Scientist: The target is the N-terminal domain-containing protein of the phosphoserine phosphatase RsbU, from Actinomycetes.
Target sequence: MTAHADLLRDYRSAFLRHLSRHEESSLTAGYQLGRGALAAGQSLLEVVRVHHEVLVEVLVDGPADEVPEVARAASDFLTEVLASYDMARRG
Starting binder: PPNLLEMTPEEQREYVREQLSPLSRIVSDERFEAFVEVVRAIIAAARDPDLEPEVDEAMERLREALAA
Every effect we discuss comes from how a structure prediction model scores the interface, so structures and outcomes alike are computed, not measured. The first variant carries two mutations in the binder, Q19->W in helix 1 and I42->T in helix 2. How does it do?

Colleague: It ranks far better than the start and becomes the best design so far. Q19 rests on the target's R72; W19 also reaches A71 and S75. I42 sits against H52 and L55, and T42 keeps both while adding a hydrogen bond to H52. Broader nonpolar cover plus a polar partner for the histidine probably helps, but the two mutations can't be separated here.

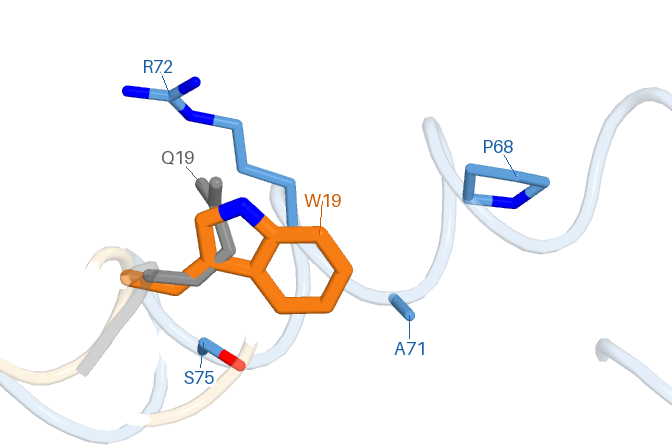
Close-up of Q19->W beside the target's P68, A71, R72 and S75, with the old side chain gray, the new one orange and the target's residues blue. Here and below, any dashes link polar atoms that lie close in one sampled model; the discussion ignores those that don't recur across predictions.

Scientist: With W19 and T42 kept, what does M59->F do in helix 3?

Colleague: This variant ranks better and is the new best. M59 touches V48 and R49 of the target, whereas F59 spans L45, V48, R49 and H52. The binder's E52 and D56 lose polar contacts with H52 and R49, yet the ranking still rises. A flat aromatic ring probably suits this largely nonpolar patch.

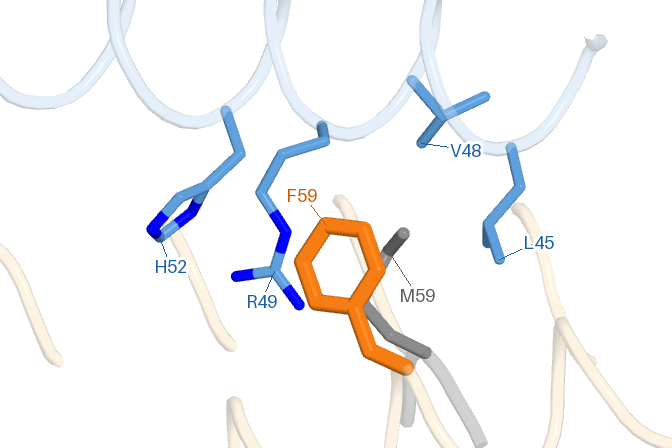
Close-up of M59->F with the target's L45, V48, R49 and H52.

Scientist: F59 stays, then. Next come L20->E in helix 1 and R47->Q in helix 2.

Colleague: Together they rank far worse, so the best design so far is unchanged. L20 lies against the target's S75, and E20 stays there and adds a hydrogen bond to it. R47 uses its side chain to hydrogen-bond to the backbone of L59 and G62 and also covers A64; Q47 keeps only a faint touch on V67. The binder's L4, L5 and P22 lose contacts too. That broad loss plausibly explains the drop, though the pair doesn't show which mutation causes it.

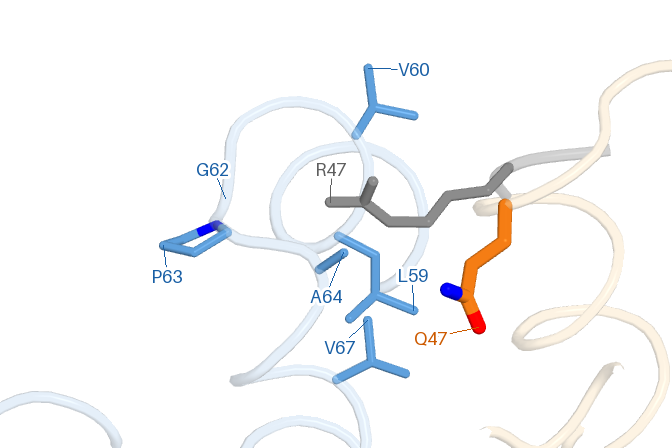
Close-up of R47->Q with the target's L59, V60, G62, P63, A64 and V67.

Scientist: What about I26->L in helix 1 with T42->I in helix 2?

Colleague: That variant ranks far worse and is dropped. I26 leans on the target's D86, and its backbone hydrogen-bonds to R90; L26 has only weak contact with M87 and A88. I42 still covers H52 and L55 but can't make threonine's side-chain hydrogen bond to H52. The binder also settles differently on the target, so the lost hydrogen bond is at most part of the reason.

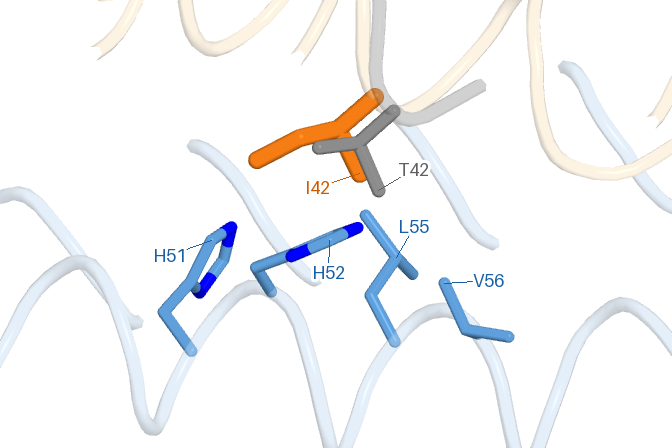
Close-up of T42->I with the target's H51, H52, L55 and V56.

Scientist: And I43->F in helix 2 with F59->Q in helix 3?

Colleague: Far worse again, and not kept. In the best design so far, I43 fills in against the target's L59 and A71, while F59 covers L45, V48, R49 and H52. The model can't place this variant reliably, so there are no new contacts to read. Polar glutamine is probably a poor match for L45 and V48, but the larger F43 could be just as responsible.

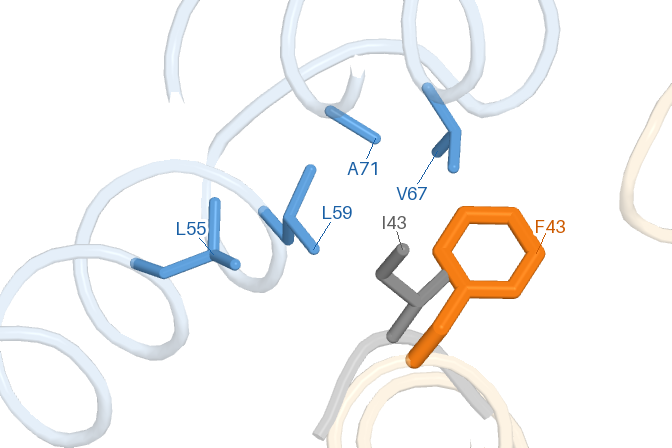
Close-up of I43->F, laid onto the earlier design's pose, with the target's L55, L59, V67 and A71.

Scientist: Position 59 again, now F59->W, along with P22->N in helix 1.

Colleague: This one ranks far worse, and the best stands. P22 sits on the target's T79, and F59 has the four contacts just described. Here too the predicted placement is unreliable. Tryptophan's extra bulk may not fit where phenylalanine does, but N22 changes at the same time, so the cause stays open.

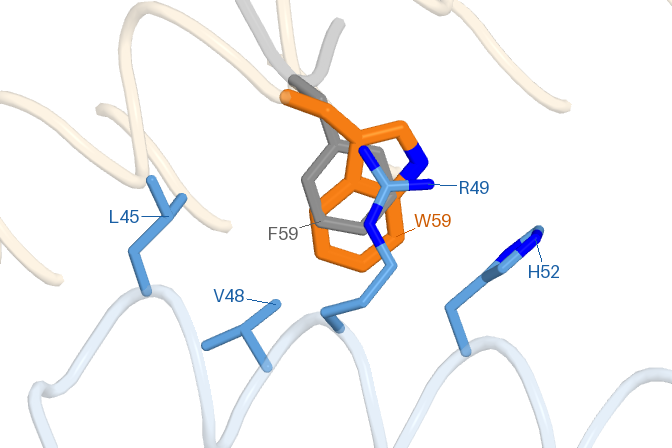
Close-up of F59->W, laid onto the earlier design's pose, with the target's L45, V48, R49 and H52.

Scientist: How do two methionines fare in helix 2, I43->M and R47->M?

Colleague: The variant ranks far worse and goes no further. I43 starts on the target's L59 and A71; R47 starts with its hydrogen bonds to the backbone of L59 and G62 and its cover of A64. Methionine at 47 can't make those hydrogen bonds, which may contribute. With no dependable placement, the contacts can't tell us more.

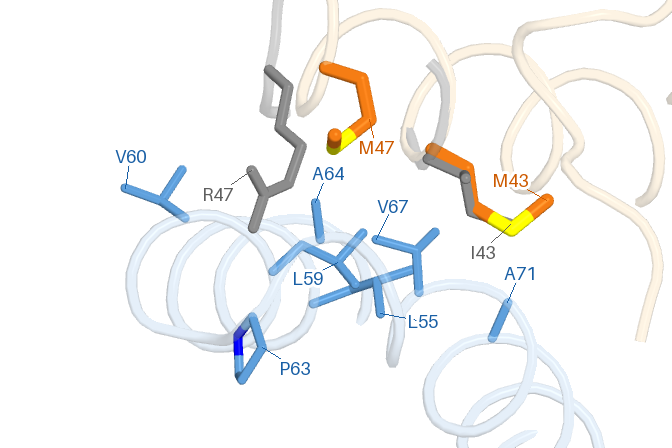
Close-up of R47->M and I43->M with the target's L55, L59, V60, P63, A64, V67 and A71.

Scientist: Then L4->Y, in the loop before helix 1, with R47->E.

Colleague: It ranks far worse, leaving the best as it was. L4 rests on the target's P68, and R47 is the same arginine as before. The model gives no trustworthy position for Y4 or E47. Reversing the charge at 47 probably disfavors the arginine's old contacts, but L4->Y could matter as well.

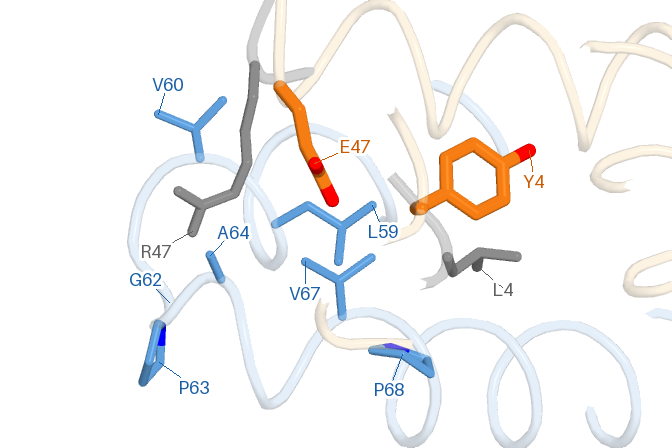
Close-up of R47->E and L4->Y, laid onto the earlier design's pose, with the target's L59, V60, G62, P63, A64, V67 and P68.

Scientist: Now two mutations in helix 2, R31->E and F35->L.

Colleague: This variant ranks better, so E31 and L35 are carried forward. R31 has no lasting contact with the target, while E31 forms a salt bridge with R89. F35 touches V48 and L82; the smaller L35 keeps only V48. Elsewhere, the binder's R25 gains a salt bridge with D86. Opposite charges facing each other likely help, though the effect of L35 isn't isolated.

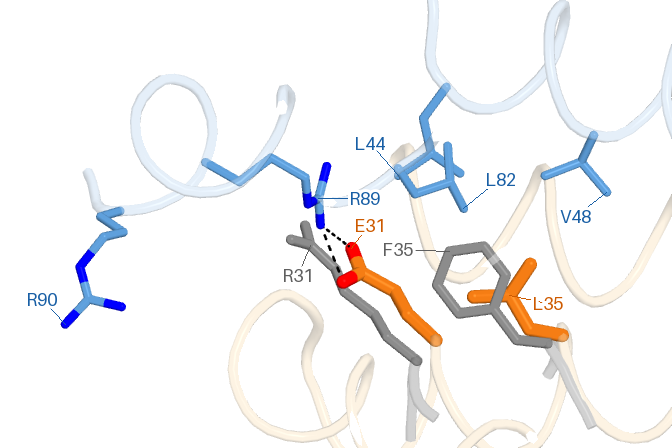
Close-up of F35->L and R31->E with the target's L44, V48, L82, R89 and R90.

Scientist: From that design, what happens with L23->Q and I26->Q in helix 1?

Colleague: The pair ranks worse and isn't kept. L23 covers the target's T79 and L82; Q23 stays on L82 and hydrogen-bonds to the backbone of T79. I26 leans on D86, but Q26 hardly meets it, and R25 loses its salt bridge there. Swapping nonpolar side chains for polar ones probably weakens the fit around L82, even with a hydrogen bond gained.

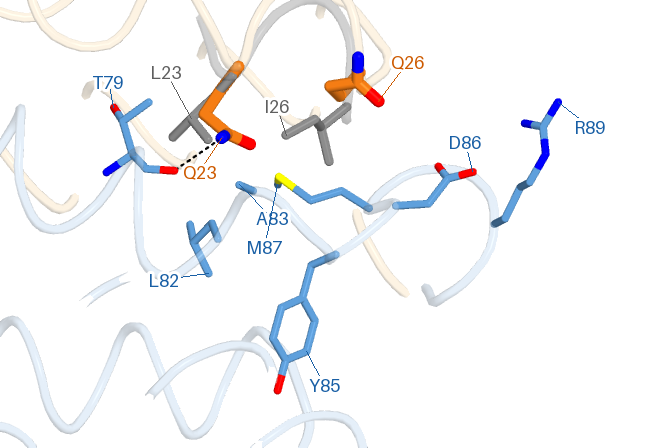
Close-up of I26->Q and L23->Q with the target's T79, L82, A83, Y85, D86, M87 and R89.

Scientist: Does W19->L, on its own, change the ranking?

Colleague: It ranks about the same, and W19 stays. Both side chains cover the target's A71, R72 and S75. The binder's Y15 gains a hydrogen bond to the backbone of P68, while R25 loses its salt bridge with D86 and I43 loses A71. A sizeable nonpolar side chain seems to be enough here, aromatic or not.

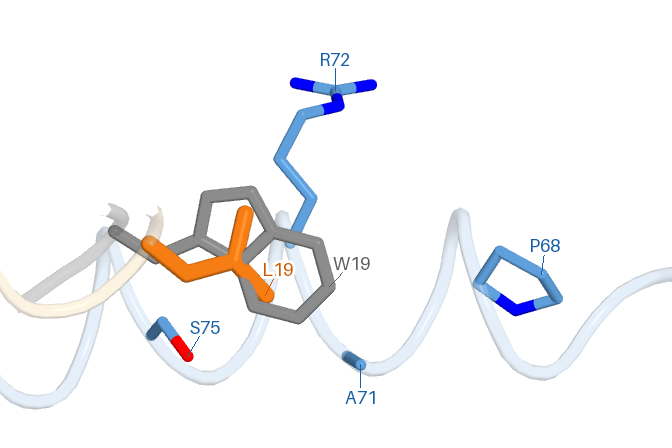
Close-up of W19->L with the target's P68, A71, R72 and S75.

Scientist: And F59->M alone, which puts the starting residue back?

Colleague: No real change in rank, so F59 remains. M59 now reaches the same four target residues as phenylalanine: L45, V48, R49 and H52. Methionine is also large and nonpolar, which probably explains the tie. The earlier gain from phenylalanine seems to depend on the rest of the design.

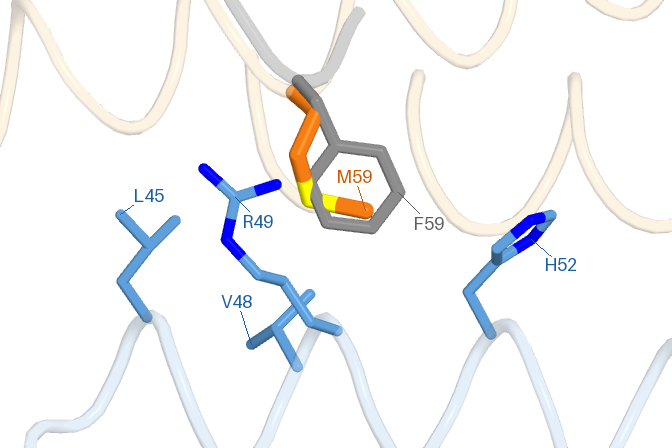
Close-up of F59->M with the target's L45, V48, R49 and H52.

Scientist: What if R47->H is made by itself?

Colleague: It ranks level with the best design so far, which is retained. H47 gives up the hydrogen bonds to the backbone of L59 and G62 and the contact with A64, but it rests on L59 and V67. That nonpolar contact may make up for the loss, so the arginine's hydrogen bonds don't look essential.

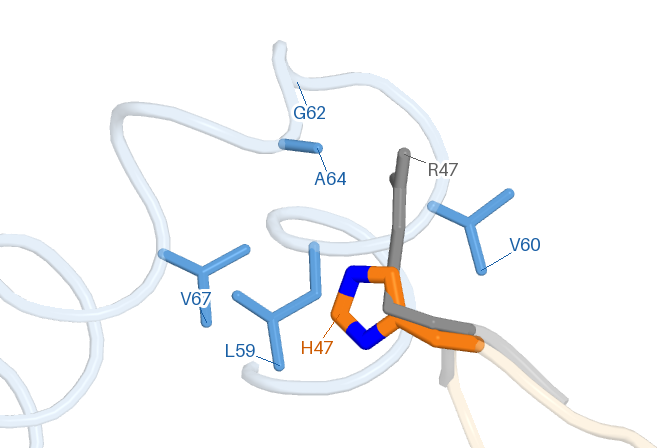
Close-up of R47->H with the target's L59, V60, G62, A64 and V67.

Scientist: And F59->L?

Colleague: About the same again, with F59 kept. L59 in the binder holds on to the target's R49 but not L45, V48 or H52. Nearby, V38 picks up V48 and E52 hydrogen-bonds to H52, while R25 loses D86 and I43 loses the target's own L59. The new contacts may offset the lost ones, but they don't settle it.

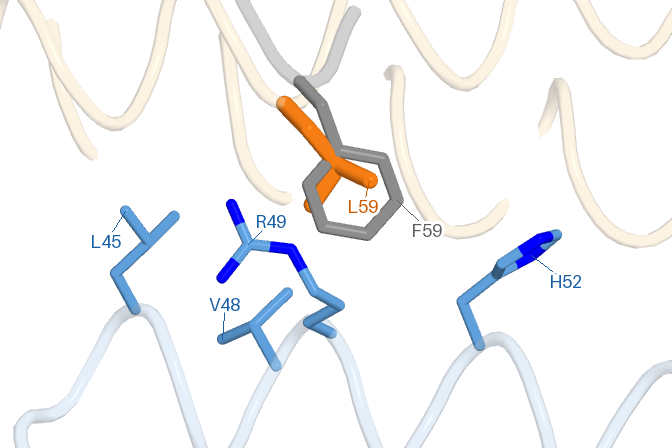
Close-up of F59->L with the target's L45, V48, R49 and H52.

Scientist: Two phenylalanines next: L5->F in the first loop and L35->F in helix 2.

Colleague: That variant ranks far worse and is set aside. At the mutated positions contact actually grows: F5 adds A64 to the target's V67, and F35 adds L44 and L82 to V48. Meanwhile W19 loses S75, and P22 and L23 both lose T79. The added bulk may disturb helix 1, but the contacts don't fully explain so large a drop.

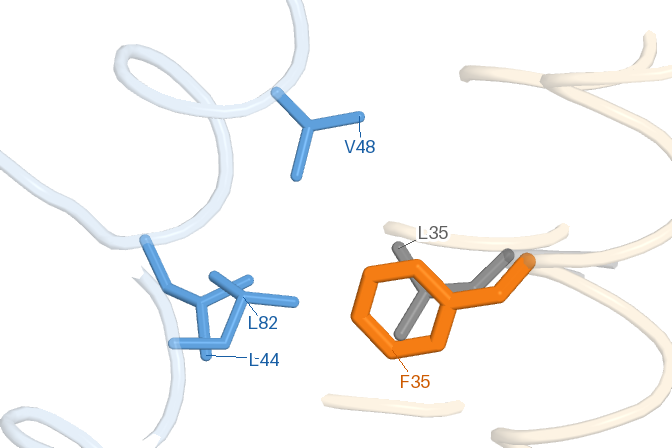
Close-up of L35->F with the target's L44, V48 and L82.

Scientist: What about W19->L again, this time with R25->G, both in helix 1?

Colleague: The ranking hardly moves, and neither mutation is adopted. L19 still covers the target's A71, R72 and S75. R25 has a salt bridge with D86, while G25 only grazes R90. Since the pair holds level, that salt bridge probably adds little to the predicted ranking.

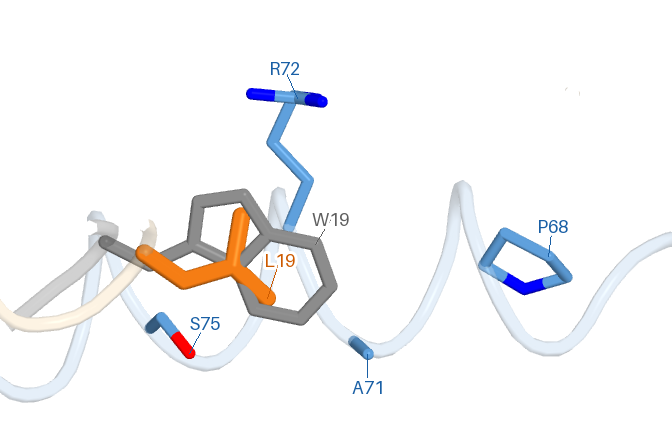
Close-up of W19->L with the target's P68, A71, R72 and S75.

Scientist: And P22->G alone?

Colleague: It makes no clear difference, so P22 stays. Proline sits on the target's T79, and glycine, with no side chain to offer, has very little contact there. This spot is probably a minor part of the interface.

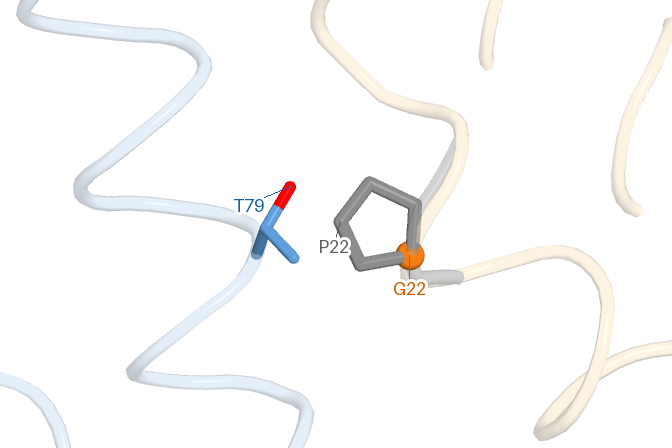
Close-up of P22->G with the target's T79.

Scientist: Finally, L5->K in the loop with I43->L in helix 2.

Colleague: It ranks worse and isn't kept. L5 covers the target's V67, but K5 finds no lasting contact, and L4 loses P68. L43 keeps A71 and gives up L59. A charged lysine is probably a poor partner for V67, though the change at 43 may share the blame.

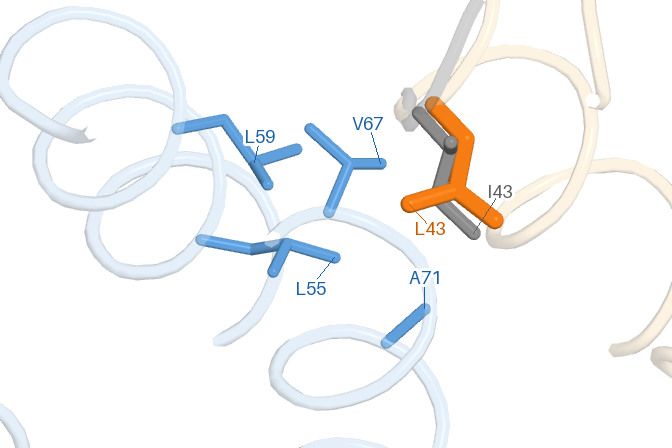
Close-up of I43->L with the target's L55, L59, V67 and A71.

Scientist: So which design comes out on top?

Colleague: The one with Q19->W, R31->E, F35->L, I42->T and M59->F. It ranks far better than the start.
Best design: PPNLLEMTPEEQREYVREWLSPLSRIVSDEEFEALVEVVRATIAAARDPDLEPEVDEAFERLREALAA

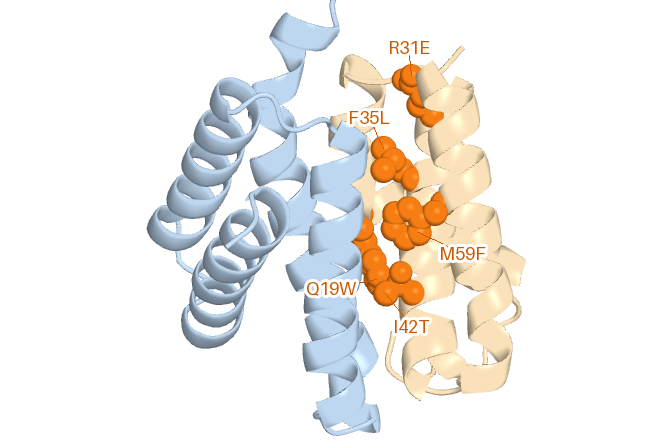
The whole complex, with the target pale blue, the binder pale orange and the side chains that differ from the start shown as orange spheres.

Scientist: What does this target want from a binder?

Colleague: The predictions favor a mostly nonpolar face with a few well-placed polar contacts. Position 19 wants a large nonpolar side chain over A71, R72 and S75; tryptophan and leucine rank alike. Position 59 accepts phenylalanine, methionine or leucine near L45, V48 and R49, while glutamine and tryptophan appear only in variants that fall far behind, each with a second mutation.

At 42, threonine pairs a hydrogen bond to H52 with cover of L55, and both comparisons with isoleucine lean its way, though never in isolation. At 31, a negative charge suits R89. At 43, isoleucine between L59 and A71 is the safest choice, since the variants with phenylalanine, methionine or leucine there all rank lower, again with partners. Position 47 takes arginine or histidine; glutamine, methionine and glutamate occur only in poor pairs.

Leucines at 4, 5, 20 and 23 and isoleucine at 26 are best left nonpolar, though every test of them was a double mutation. Position 35 is unresolved: leucine arrives in a better pair, phenylalanine in a far worse one. Positions 22 and 25 look forgiving, as glycine costs little at either.

What to avoid, then, is polar or charged side chains against the nonpolar patches, and extra bulk where the fit is already close. A new contact alone is no guarantee, because several variants gain one and still rank worse. Whether any of these designs really binds remains unknown.